Questions about a nanobody for a bacterial lipocalin-like protein

The target, a lipocalin-like domain-containing protein from bacteria: MKWILALMAVSALTASAADISGNWKATAEGPNGAMERTFVFKVEGNKVTGESNSSMMGKSTISDGKVEGDTVTFTLNGKFGDQEVKLNYKGKINGNEIKFSSEMAGGGGGGAPIEWTAKKQ

The starting binder, a nanobody (VHH): QVQLVESGGGLVQPGGSLRLSCAASGFTFSEYDMYWVRQAPGKGPEWLSHMSPGSGTTKYTDSVKGRFTISRDNAKNTLYLQMNSLKPDDTAVYYCVALKYFNPEDLYWGQGTQVTVSS

Folding the sequences together gives this model.
């Protein structure tokens, strides 16, 4: 009886999603040295929306964003020159830090994922 | 070590011509999409021209179409931009850019070459 009630309470508490809302700056090692990208996230329940900026791609928008526990995933929709591109991001949240990996959506990517470290601003 | 080194920039009068070169090393040049990008003072990057690796497919932004010609010599690992009918608005730093086939966030680019169009 006592253990069954404790399990139900723990299960309810562990359903909460991390709140990563706010401004983040991400850095990665690129071919020409360090790369930077900013994110603005808004979390409602487990749903993540927002946008990102970088110097080479400009403004990009987030779709299909979700957070489950310490894992966040989303698609970044942007442009590269005159071509629309989609990038898949998967992150592990640790406090004010997120470790992202990114790669092209749609199966055209044969290269290694890009590894980002994001810090909350 | 990947390198892209642009050259051929300089001062030219309106209506003049320049040919830019980009020497590439440290990667398989023939397998990469290549771009010319320019950045004028106080402005964001402008993607001018694209050349695909296989078919030699070329694309141009409207502001340079008909005046600029992108080409590549895969045997020499060199990208070119022939620029004709130059205007003061073409004044910028010009960058050669190589895209890894699969991730547009994984770019190689050089330090650029200055082009100045002035009387």
């Amino acid at each position: 009886m006592k253990w069954i009630l404790a399990l139900m309470a723990v299960s309810a508490l562990t359903a909460s999603a991390a709140d990563i809302s706010g401004n983040w700056k991400a850095t990665a090692e690129g071919p020409n040295g360090a790369m930077e990208r900013t994110f603005v996230f808004k979390v409602e329940g487990n749903k993540v929306t927002g946008e990102s900026n970088s110097s080479m791609m400009g403004k990009s928008t987030i779709s299909d964003g979700k957070v489950e526990g310490d894992t966040v995933t989303f698609t970044l929709n942007g442009k590269f020159g005159d071509q629309e591109v989609k990038l898949n991001y998967k992150g592990k949240i640790n406090g004010n830090e997120i470790k992202f990996s990114s790669e092209m959506a749609g199966g055209g990517g044969g290269g290694a994922p890009i590894e980002w470290t994001a810090k909350k601003q | 070590q990947v390198q892209l080194v642009e050259s051929g920039g300089g001062l030219v009068q309106p209506g003049g011509s320049l040919r830019l070169s980009c020497a590439a090393s440290g990667f398989t040049f023939s397998e990469y999409d290549m771009y010319w990008v320019r950045q004028a003072p106080g402005k964001g990057p402008e993607w001018l021209s694209h050349m695909s690796p296989g078919s030699g497919t070329t694309k141009y932004t409207d502001s340079v179409k008909g005046r600029f010609t992108i080409s590549r010599d895969n045997a020499k690992n060199t990208l070119y931009l022939q620029m004709n009918s130059l205007k003061p608005d073409d004044t910028a730093v010009y960058y050669c850019v190589a895209l890894k086939y699969f991730n547009p966030e994984d770019l190689y680019w050089g330090q650029g070459t200055q082009v100045t169009v002035s009387s």

The site spans target strands bearing R37, F80, V85, L87, Y89, M104 and I114, and loops around P31, M56, D82 and G110. Residues are numbered sequentially along each chain, not by an antibody scheme. All structures and outcomes here come from computation, not measurement. Each candidate is compared with the parent, the best design so far.

1. Binder residues F102, N103 and L107 lie in the CDR3 loop and have no assignable contacts, since the starting design lacks a reliable pose. With F102H, N103D and L107E, how would the binder fare against the parent? Result: Likely worse. The candidate also lacks a reliable pose, so contacts cannot explain the drop or single out a mutation.

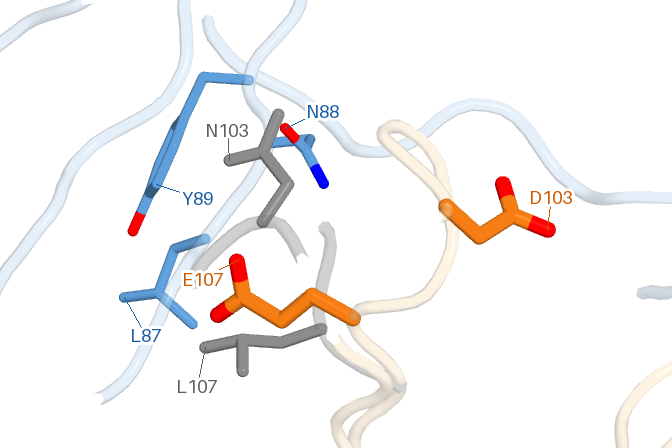
L107E and N103D near target L87, N88 and Y89, with the old binder laid onto the new pose, old side chains in gray, new ones in orange and target residues in blue. These views use one predicted model apiece and draw its polar contacts as dashes; only those that persist from model to model count as bonds in the text.

2. N103K and D106A add a positive charge to CDR3 and remove a negative one, at positions with no known partners. How is the predicted favourability of binding affected? Result: It is essentially unaffected. The placement remains uncertain, and the starting design stays the parent.

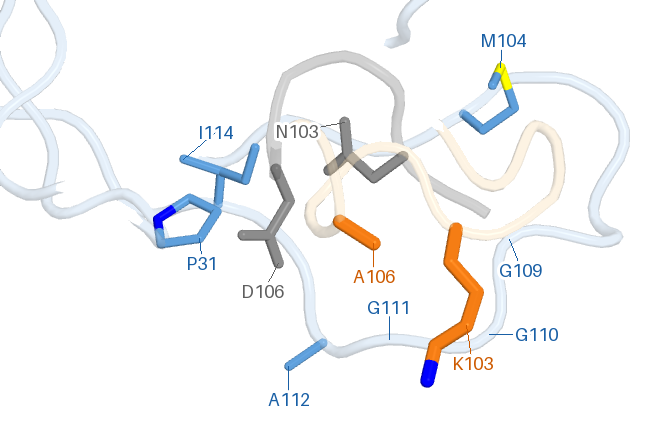
N103K and D106A with target P31, M104, G109 to A112 and I114.

3. L107Y replaces a CDR3 leucine, still without a defined partner, with an aromatic residue. Is the target predicted to be held more firmly? Result: Yes, more firmly. A credible pose appears, with Y107 against target M56 and F80. Its broad ring probably suits these nonpolar side chains and helps anchor the loop. This candidate becomes the parent.

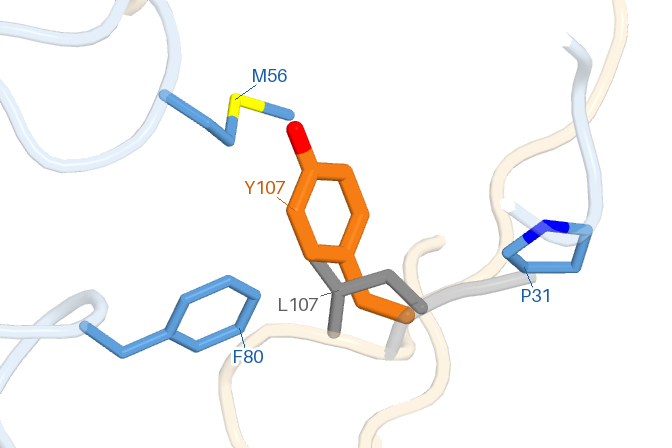
L107Y with target P31, M56 and F80.

4. Binder D106 only grazes target P31 and I114. What is the predicted verdict on D106Y? Result: Neutral; binding is about flat. The tyrosine rests on target G30, P31 and I114, but the fuller contact brings no clear gain in this parent, which is retained.

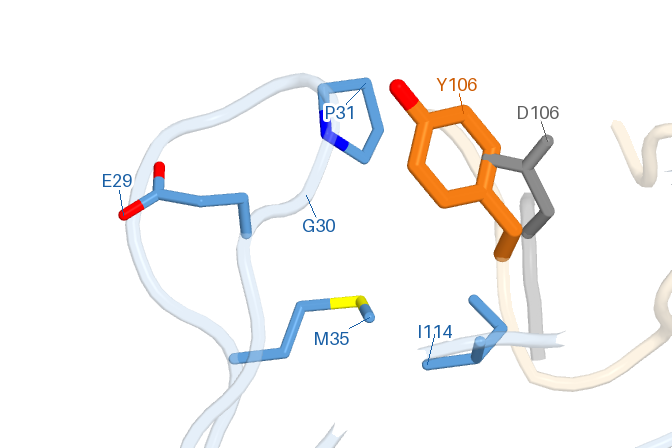
D106Y with target E29, G30, P31, M35 and I114.

5. Binder F102 lies against target G109, in a glycine-rich loop. Does F102Y make the modelled binder less sticky? Result: No, about equally sticky. Y102 touches target G109 and G111, suggesting that either ring can lie along this stretch of backbone. The mutation is not kept.

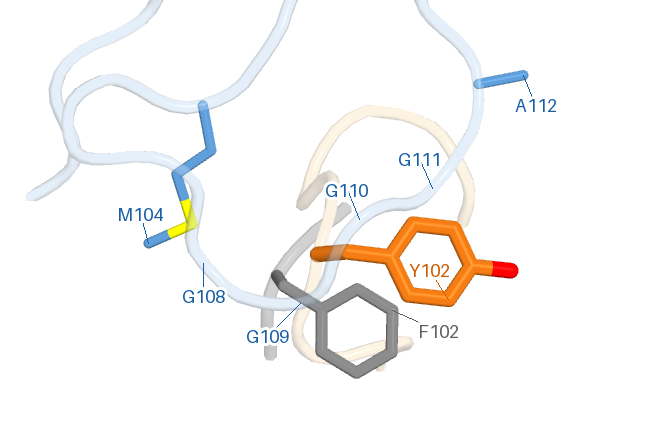
F102Y with target M104 and G108 to A112.

6. Binder P104 sits on target V85, L87 and M104, while Y107 meets M56 and F80. If P104I and Y107L are made together, is binding expected to suffer? Result: Yes, and the pose becomes uncertain. Losing the tyrosine that first gave a defined pose is a plausible cause, though this pair cannot separate the two effects. The parent stays.

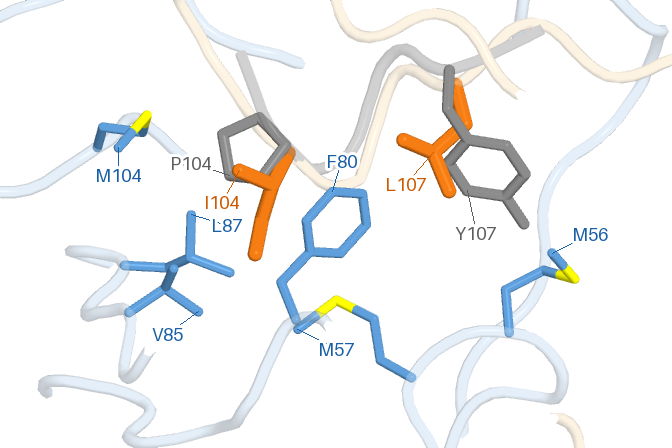
P104I and Y107L with target M56, M57, F80, V85, L87 and M104.

7. Binder Y101, in CDR3, has no consistent contact with the target. How would a Y101F candidate compare with the parent? Result: Likely on par. F101 just brushes target Q83 and M104, so the hydroxyl seems to matter little here. The tyrosine stays.

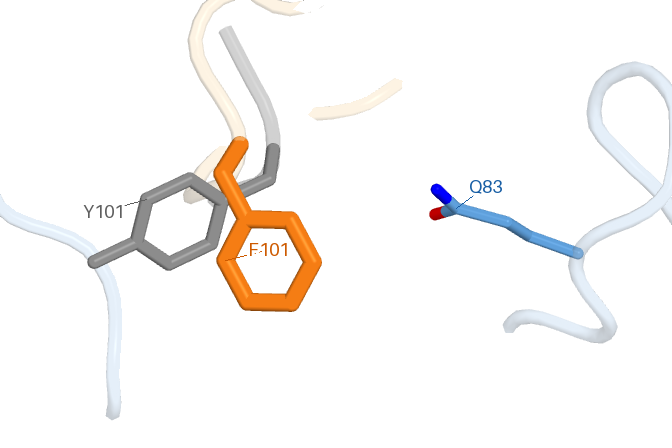
Y101F with target Q83.

8. Binder L99 touches target F80, F102 touches G109, and N103 skims G111 and A112. What do L99N, F102Y and N103R do to the computed favourability of binding? Result: It goes up. N99 still meets target F80, Y102 lies on G109 and G110, and R103 contacts G111 and hydrogen-bonds to the backbone of A112. Arginine's reach may suit a loop that offers mostly backbone, but its contribution is not isolated. All three mutations carry forward.

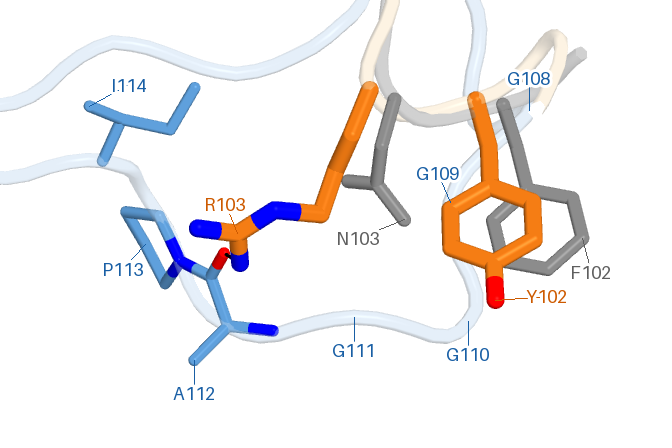
F102Y and N103R with target G108 to I114.

9. Binder E105, in CDR3, forms a salt bridge with target R37, hydrogen-bonds to Y89 and S102, and leans on L87. Does E105R give a firmer predicted hold? Result: No, a far weaker one, with no dependable pose. Reversing the charge probably sets arginine against target R37 and removes the carboxylate that accepts both hydrogen bonds. E105 is retained.

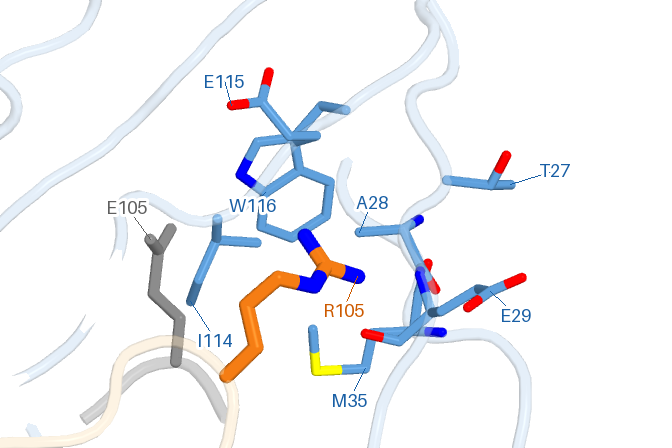
E105R, with the variant laid onto the earlier design's pose, near target T27 to E29, M35 and I114 to W116.

10. Binder D106 still makes only glancing contact with target P31 and I114. What verdict does the prediction give D106L? Result: Strongly unfavourable, and the candidate is dropped. It has no reliable pose, and the aspartate's faint contacts do not explain so large a fall. Nonpolar character alone appears insufficient here.

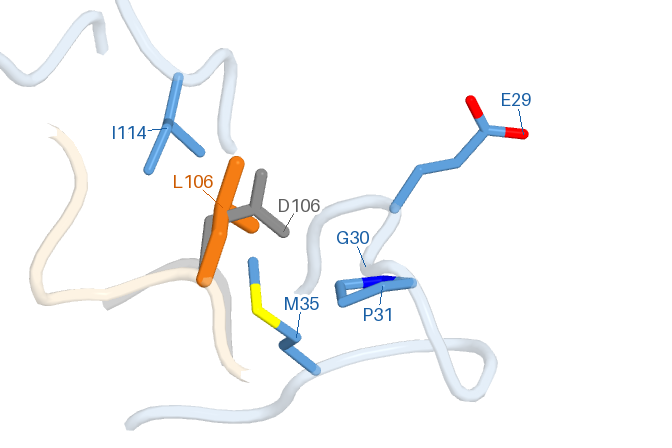
D106L with target E29, G30, P31, M35 and I114.

11. D106Y replaces the same aspartate at the edge of target P31 and I114, now in a parent carrying N99, Y102 and R103. Is the binder predicted to become less sticky? Result: No, stickier. Y106 lies on target G30 and P31; binder K59 gains contact with target D82, while binder P104 loses F80. A flat ring may fit this glycine-proline turn better than branched leucine does. Since D106Y was neutral in candidate 4, its benefit seems to depend on the surrounding loop. This is the new parent.

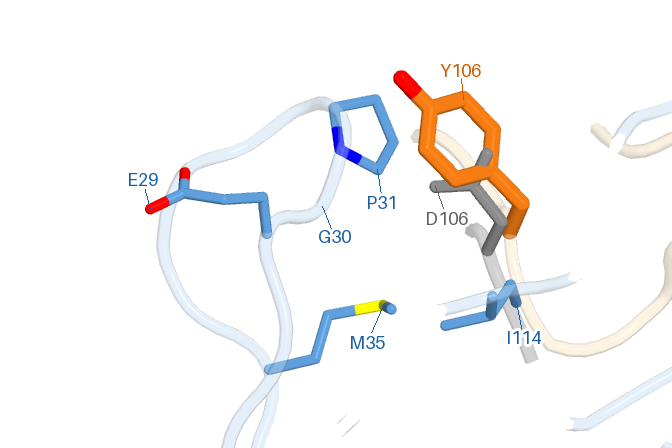
D106Y with target E29, G30, P31, M35 and I114.

12. Binder P104 nestles against target V85, L87 and M104. Would modelled binding suffer with P104A? Result: Yes, severely. A104 touches only target F80 and gives up all three former partners. Alanine is probably too small to cover this nonpolar patch, so the parent is unchanged.

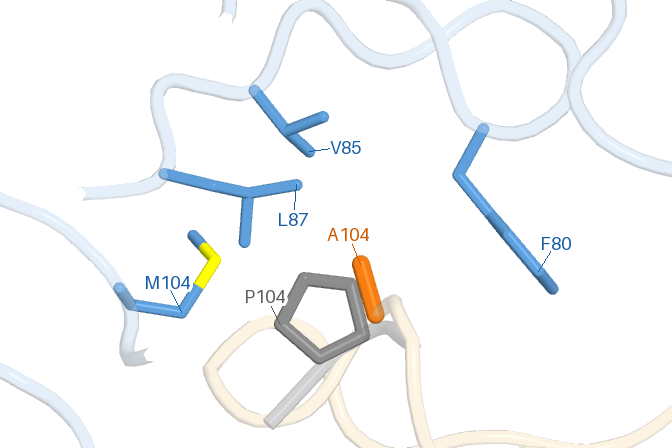
P104A with target F80, V85, L87 and M104.

13. Binder K100, in CDR3, has no lasting target contact, and P104 covers target V85, L87 and M104. How would the binder fare with K100E and P104I? Result: Likely better than the parent. E100 also finds no steady partner, while I104 meets target F80, V85 and M104. Binder P45 gains target S55 and Y101 gains M104, although N99 leaves F80. Isoleucine may fill the patch well, which would point to Y107L as the problem in candidate 6, but an indirect effect of K100E cannot be excluded. Both mutations are kept.

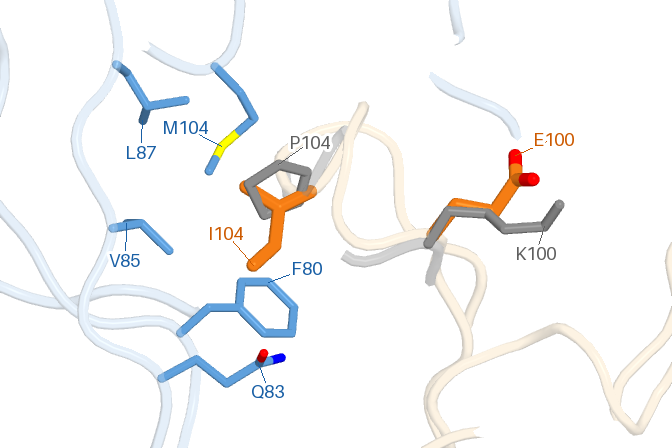
P104I and K100E with target F80, Q83, V85, L87 and M104.

14. Binder Y107 rests on target M56 and F80. How does Y107V affect the predicted favourability of binding? Result: It goes down. V107 keeps both partners and N99 regains target F80, but binder P45, V97 and W109 lose their contacts with S55, F80 and N32, respectively. As with leucine, an aliphatic side chain seems to seat the binder less well than the ring. Y107 stays.

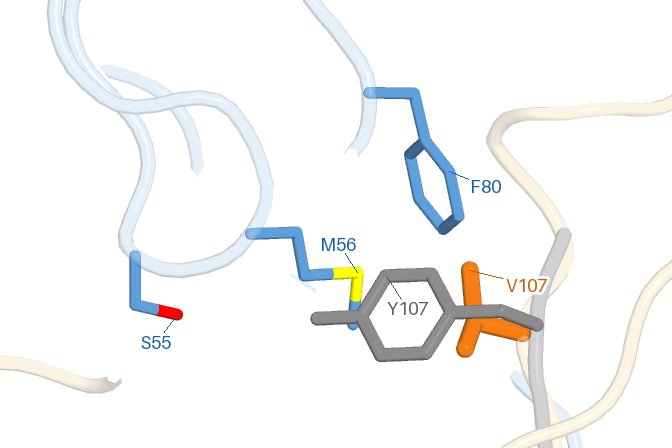
Y107V with target S55, M56 and F80.

15. Binder Y108, at the end of CDR3, lies on target P31. Is Y108M expected to hold the target more firmly? Result: No, about as firmly. M108 and binder V2 both touch target P31 and N32, and N99 regains F80, while binder P45 loses S55 and W109 loses N32. These gains and losses may roughly cancel. The parent is retained.

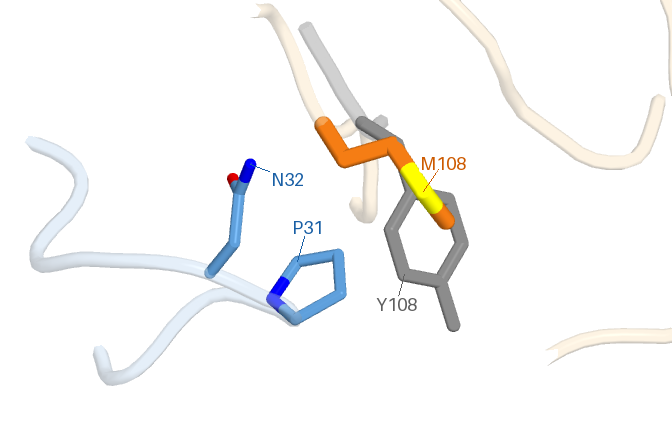
Y108M with target P31 and N32.

16. Binder D33, in CDR1, grazes target Q83, and Y101 now lies against Q83 and M104. What is the predicted verdict on D33P with Y101V? Result: Strongly unfavourable. P33 has no steady contact and V101 scarcely reaches target M104; binder H50 also loses its packing against target D82, and V97 loses F80. The shorter valine or a proline-distorted CDR1 could be responsible. Neither mutation is kept.

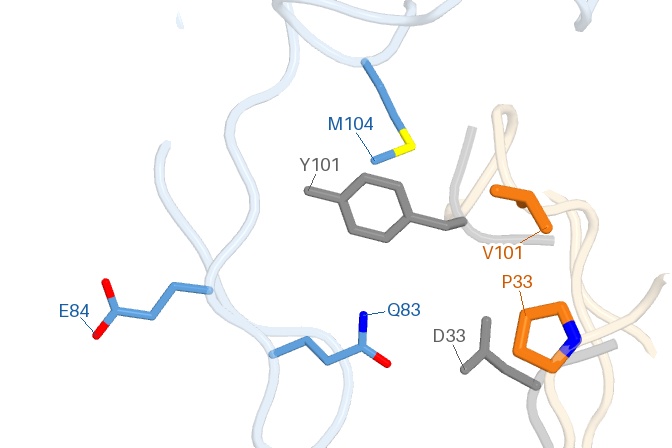
Y101V and D33P with target Q83, E84 and M104.

The best design overall is candidate 13, which carries L99N, K100E, F102Y, N103R, P104I, D106Y and L107Y. It has a well-defined modelled interface and is predicted to bind far better than the start.

Its sequence: QVQLVESGGGLVQPGGSLRLSCAASGFTFSEYDMYWVRQAPGKGPEWLSHMSPGSGTTKYTDSVKGRFTISRDNAKNTLYLQMNSLKPDDTAVYYCVANEYYRIEYYYWGQGTQVTVSS

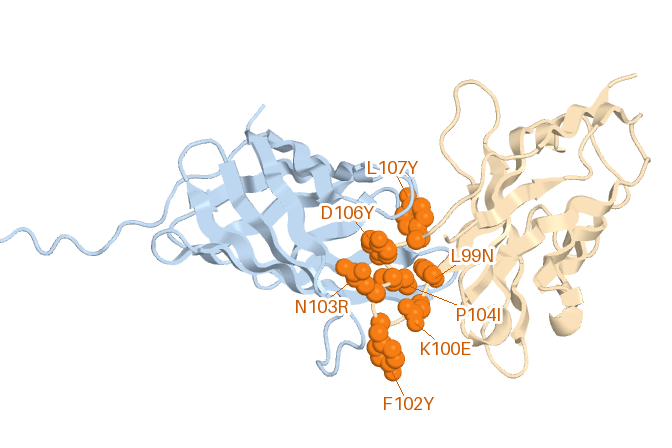
The whole final complex, with the target pale blue, the binder pale orange and side chains that differ from the start as orange spheres.

What does this target want from a binder? The predictions favour an interface centred on CDR3. Binder position 105 calls for glutamate, facing target R37, Y89 and S102. Position 107 does best with tyrosine on target M56 and F80, and 104 with a substantial nonpolar residue, proline or isoleucine, over V85 and M104. Tyrosine at 106 can help against target G30 and P31, depending on its neighbours. R103 bonds to the backbone of target A112 and P113, though its benefit is seen only alongside other mutations.

Binder positions 101 and 102 accept either phenylalanine or tyrosine, and 108 tolerates methionine. Outside CDR3, binder Y35, W47, H50 and K59 engage the target's F80 to Q83 stretch in the model, but are untested by mutation. The predictions argue against arginine at 105, alanine at 104, leucine at 106, leucine or valine at 107, and the pairing of D33P with Y101V.